The surface that this nanobody covers on its target, a DUF4440 domain-containing protein from Hyphomicrobiales, is mostly helical and strongly acidic. Aspartates and glutamates run along two helical stretches and the short loop between them, beside a small hydrophobic patch of phenylalanine and leucine. All structures and binding outcomes here come from computer prediction, with nothing measured at the bench.

Target sequence: MSVLKEKLFDLEEGFWEGDAEFYRLNADEKCLVAFPGMVEVLENEALAGTVKQDDRWKDVTFSAQKLLCPAPTVAVIAYEATARKADGEPQRSSVTSGYIDRDGKWKLAWHHHTPLS

Starting nanobody: QVQLVESGGGLVQAGGSLRLSCAASRRISTFLTVAWFRQAPGKEREFVAKINIPDGTTTYGDSVKGRFTISRDNAEYLVYLQMDSLKPEDTAVYYCAATFKSVSSDSSAGYSYWGQGTQVTVSS

Structure prediction before any mutation:
Amino acid sequence: MSVLKEKLFDLEEGFWEGDAEFYRLNADEKCLVAFPGMVEVLENEALAGTVKQDDRWKDVTFSAQKLLCPAPTVAVIAYEATARKADGEPQRSSVTSGYIDRDGKWKLAWHHHTPLS
Amino acid sequence: QVQLVESGGGLVQAGGSLRLSCAASRRISTFLTVAWFRQAPGKEREFVAKINIPDGTTTYGDSVKGRFTISRDNAEYLVYLQMDSLKPEDTAVYYCAATFKSVSSDSSAGYSYWGQGTQVTVSS
Repeated sequence: MSVLKEKLFDLEEGFWEGDAEFYRLNADEKCLVAFPGMVEVLENEALAGTVKQDDRWKDVTFSAQKLLCPAPTVAVIAYEATARKADGEPQRSSVTSGYIDRDGKWKLAWHHHTPLS
Repeated sequence: QVQLVESGGGLVQAGGSLRLSCAASRRISTFLTVAWFRQAPGKEREFVAKINIPDGTTTYGDSVKGRFTISRDNAEYLVYLQMDSLKPEDTAVYYCAATFKSVSSDSSAGYSYWGQGTQVTVSS
């Protein structure tokens, strides 16, 4: 796995399990989100504000990880995720996330996930 | 899945020193908080030290302040606990813990990932 691929999947795990501060630090100024119940372009603080610390995913694992770099400062990852809430059953999702390089630091610019039954 | 592995424990004389290491399966720079806890037989798990990764701020439990130092390796995968002036009451299993969350308290409840622990035994 390339160094960039490893970095982005490390960040991605943080977006699944991290808190609002993780989002403030690692999401871009604006981030496009698309998942059940929300399709928006959110400012950084608004996106962080949607994150509830007591309602985060745990035991997150990724499979089928792909990376595409359509430009030197743009990276897209795609993967399947398995994760669960607190005492819930594992849930599977198909995911794409886009990252942009801002002065040597990769920031989340979009996230799309679809639950797999 | 994040994995943490502690090493460097052992038997040491009172007044001695040990350095514990925590090896992470993720880059340390990705976490927001990394900490050490300890648990002696029959006692509750006790906060030892934490480091706020974004700004490097460290916080210590009162019983170890001035004697222990938490730090991270520039190589991205290691966090250390330097333990100096060890006392018999420092005898415990030491655990590394990490999270993608900010942790403002001494509580162990804020940490998502835990190592298996490494035994430190301080003899008189």

Residues are numbered sequentially along each chain, not by an antibody scheme. Each variant is made from the best design so far, the parent, and compared with it.

We begin with G110K, in the binder's CDR3, where the glycine has no steady contact with the target. The variant ranks about level with the parent and is not kept. The lysine only grazes target Q53, and binder T30 loses contact with target F22. The added positive charge probably gains little because it finds no acidic partner.

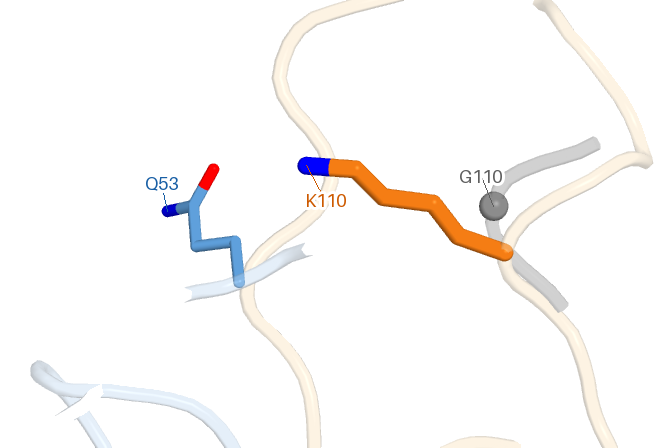
G110K near target Q53, with the old side chain in gray, the new one in orange and target residues in blue. Throughout, dashed lines are the polar contacts of just the one model drawn; only those that persist from model to model count as bonds in the text.

T30I changes a CDR1 threonine that rests against target D10 and F22. This variant is predicted to bind worse. Isoleucine touches D10 but not F22. Binder R26 loses its salt bridge to target E13 and meets E6, while binder Y113 gains contact with E13. A larger, wholly nonpolar side chain may fit poorly beside the D10 carboxylate.

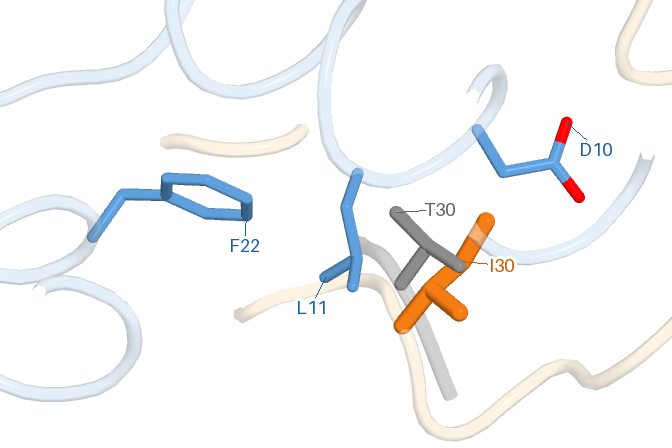
T30I with target D10, L11 and F22.

T30S removes a methyl group from the same threonine, beside target D10 and F22. The ranking is essentially unchanged, and threonine stays. Serine also keeps D10 and loses F22, so that loss alone cannot explain the isoleucine result. Small size and a hydroxyl, which serine and threonine share, seem to matter more.

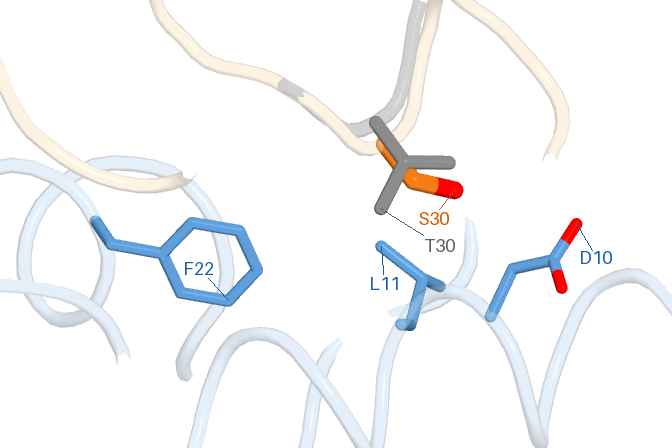
T30S with target D10, L11 and F22.

In CDR3, S102D replaces a serine whose backbone hydrogen-bonds to target D19. It ranks neither better nor worse and is set aside. The hydrogen bond survives, as it needs no particular side chain. The aspartate also touches target E21, but contact between like charges probably offers little.

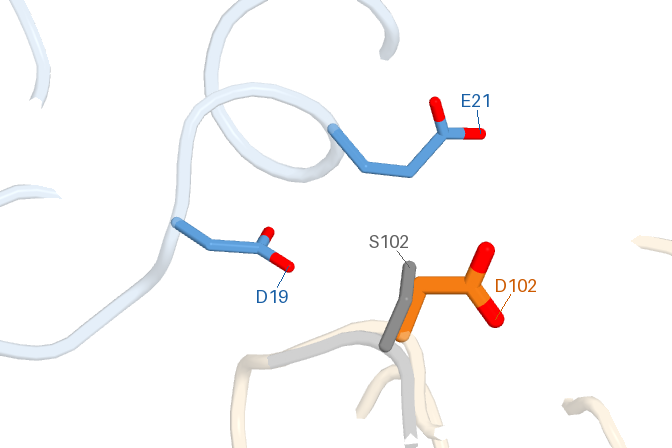
S102D beside target D19 and E21.

I53V shortens a CDR2 residue that makes no lasting contact with the target. The variant ranks better and becomes the parent. Valine makes no lasting contact either, so the contacts do not explain the gain. An effect on how the loop sits is possible.

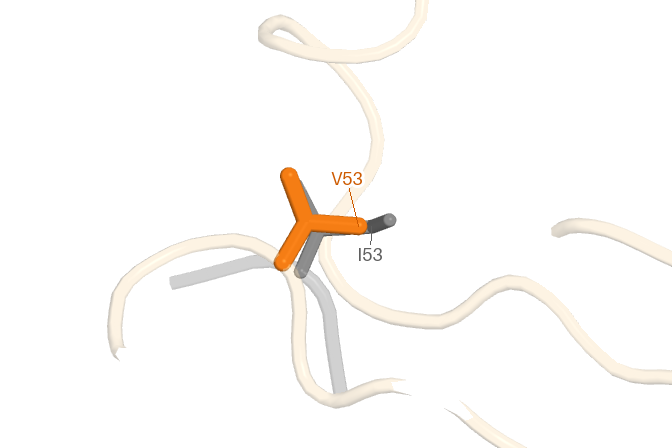
I53V, with no target residue close enough to be drawn.

L32I, in CDR1, alters a leucine lying against target E21 and F22. Predicted binding is far worse. Isoleucine retains only F22. Binder R27 loses its salt bridges to target E6 and D10, and binder T30 separates from F22, although binder K101 gains a hydrogen bond to the backbone of target Q53. Isoleucine has the same atoms as leucine but branches closer to the backbone, which suggests that shape and reach matter here beyond hydrophobicity.

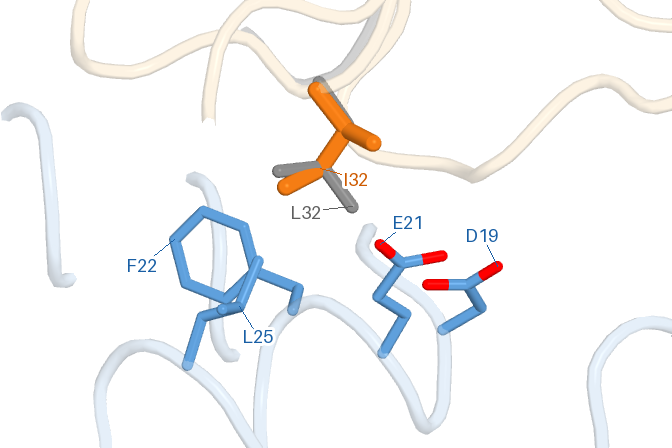
L32I with target D19, E21, F22 and L25.

Y113I replaces the CDR3 tyrosine that hydrogen-bonds to target E17. It ranks far worse than the parent. Isoleucine has no steady target contact, and CDR1 loosens too: binder R26 loses its salt bridge to target E13, R27 its bridge to D10, and T30 its contact with F22. Tyrosine probably anchors this spot by holding a hydroxyl far enough out to meet the carboxylate.

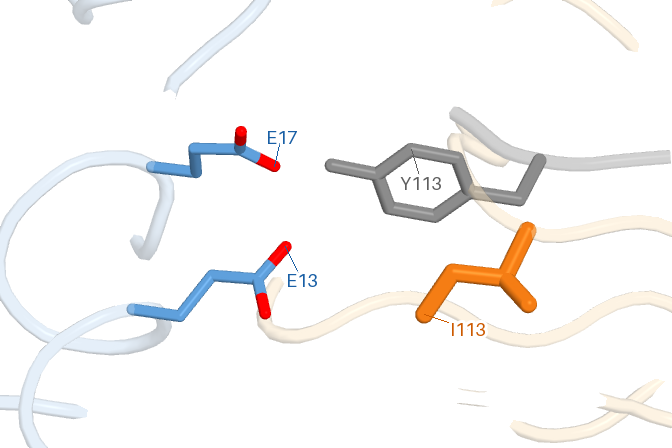
Y113I with target E13 and E17.

K101R exchanges one basic residue for another in CDR3, where the parent's lysine lies over target loop residues G18 and D19. The result is a worse ranking. Arginine keeps those contacts, touches target R56 and hydrogen-bonds to the backbone of target E17. These additions do not explain the decline, though placing a bulky positive group against R56 may carry a cost. More contacts need not mean a better design.

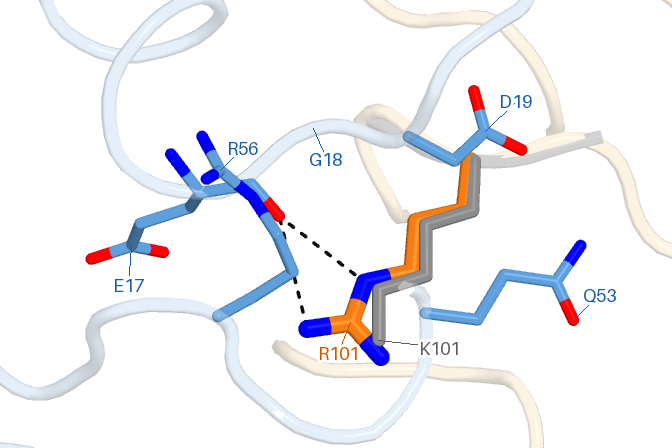
K101R among target E17, G18, D19, Q53 and R56.

T30E returns to the CDR1 threonine, which in the current parent touches target D10, L11 and F22. The variant ranks far worse. The binder can no longer be placed reliably, so no new contacts can be read. A plausible cause is that glutamate is too long for this site and is repelled by target D10.

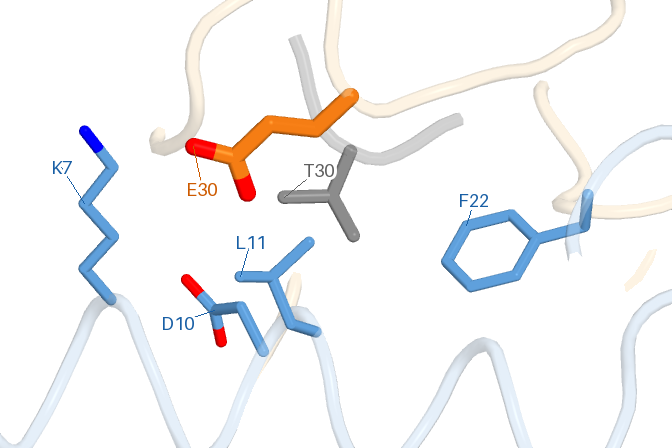
T30E with target K7, D10, L11 and F22.

L32V puts a smaller side chain in place of the CDR1 leucine that meets target E21 and F22. It is predicted to bind far worse, and its position on the target is uncertain. Valine, like isoleucine, branches at the first side-chain carbon. Together these variants suggest that leucine's more distant branch is what fits this patch.

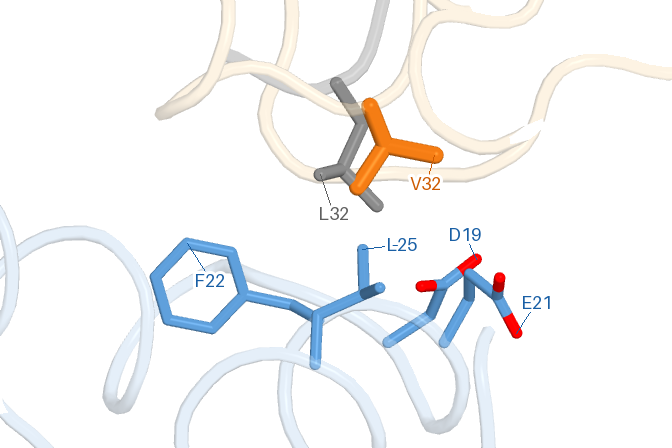
L32V with target D19, E21, F22 and L25.

F100Y adds a hydroxyl to the CDR3 ring that lies across target E13, G14, E17 and F22. Predicted binding is better, and the mutation joins I53V in the parent. Tyrosine preserves the packing and adds a hydrogen bond to E13. The likely lesson is that a ring seated over a glycine and bordered by carboxylates can gain a polar partner without giving up its fit.

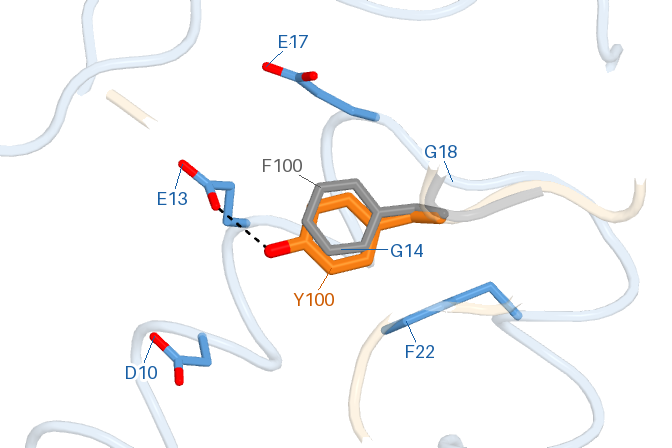
F100Y with target D10, E13, G14, E17, G18 and F22.

R27E reverses the charge of a CDR1 arginine that forms salt bridges with target E6 and D10 and leans on K7. The variant ranks worse. Glutamate merely brushes K7, and the bridges are gone. Its acidic neighbors on the target probably outweigh any attraction to that lysine.

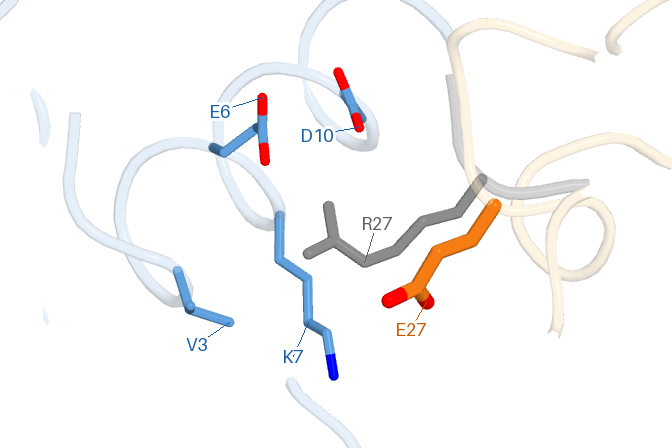
R27E with target V3, E6, K7 and D10.

P54G removes the CDR2 proline ring that sits against target L25. This one ranks far worse. Glycine makes only glancing contact with target E21 and L25, while binder R27 loses its bridges to E6 and D10 and binder T30 leaves F22. Proline offers both a nonpolar surface and a restrained backbone, and losing either could unsettle the interface.

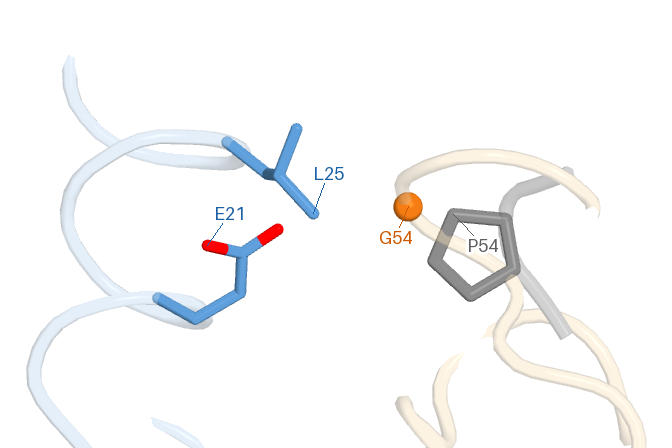
P54G near target E21 and L25.

Y113P puts proline in place of the CDR3 tyrosine bonded to target E17. The prediction is for far worse binding. Proline finds no steady contact, binder R27 loses its bridges to target E6 and D10, and binder Y100 loses its hydrogen bond to target E13. As with isoleucine, the missing bond to E17 is a likely cause, and proline may also distort the backbone.

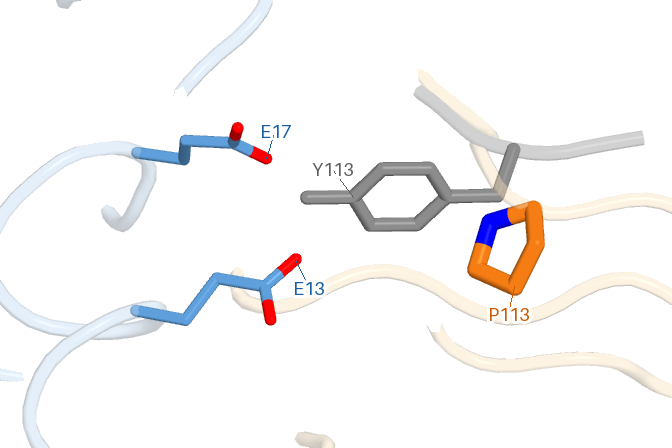
Y113P with target E13 and E17.

R26K swaps the CDR1 arginine that rests on target D10 and forms salt bridges with D10 and E13. It ranks worse than the parent. Lysine makes the same contacts, so they leave the difference unexplained. Arginine's broad, flat guanidinium group may span neighboring carboxylates with better geometry than a lysine amine can.

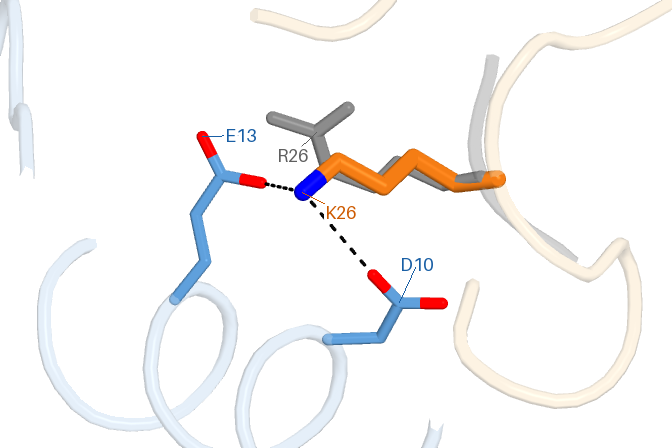
R26K with target D10 and E13.

The best design overall carries I53V/F100Y. It ranks far better than the starting nanobody, and its interface is predicted with confidence.

Final nanobody: QVQLVESGGGLVQAGGSLRLSCAASRRISTFLTVAWFRQAPGKEREFVAKINVPDGTTTYGDSVKGRFTISRDNAEYLVYLQMDSLKPEDTAVYYCAATYKSVSSDSSAGYSYWGQGTQVTVSS

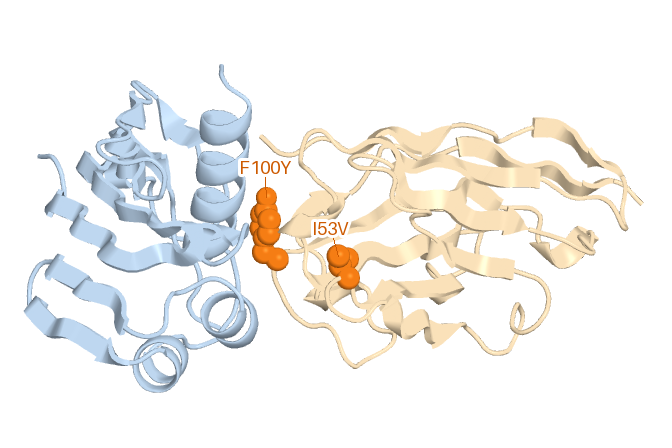
The whole final complex, with the target in pale blue, the binder in pale orange and the side chains changed by I53V/F100Y as orange spheres.

For this target, the predictions favor a binder that meets the acidic residues with positive charges and hydrogen-bond donors. Binder R26 and R27 pair with target E6, D10 and E13. Tyrosine at binder position 100 covers target G14 and F22 while bonding to E13, and tyrosine at 113 reaches target E17. Over the target's G18 and D19, lysine is preferred to arginine at binder position 101, while position 102 bonds through its backbone and accepts serine or aspartate.

At the hydrophobic patch, the predictions favor a close match of shape: binder L32 against target F22, binder P54 against target L25, and a small hydroxyl-bearing residue at binder position 30. Valine is favored over isoleucine at binder position 53, despite having no steady target contact. The changes to avoid in the binder are acidic residues at 27 or 30, extra bulk at 30, isoleucine or valine at 32, glycine at 54, lysine at 26 and loss of the tyrosine at 113.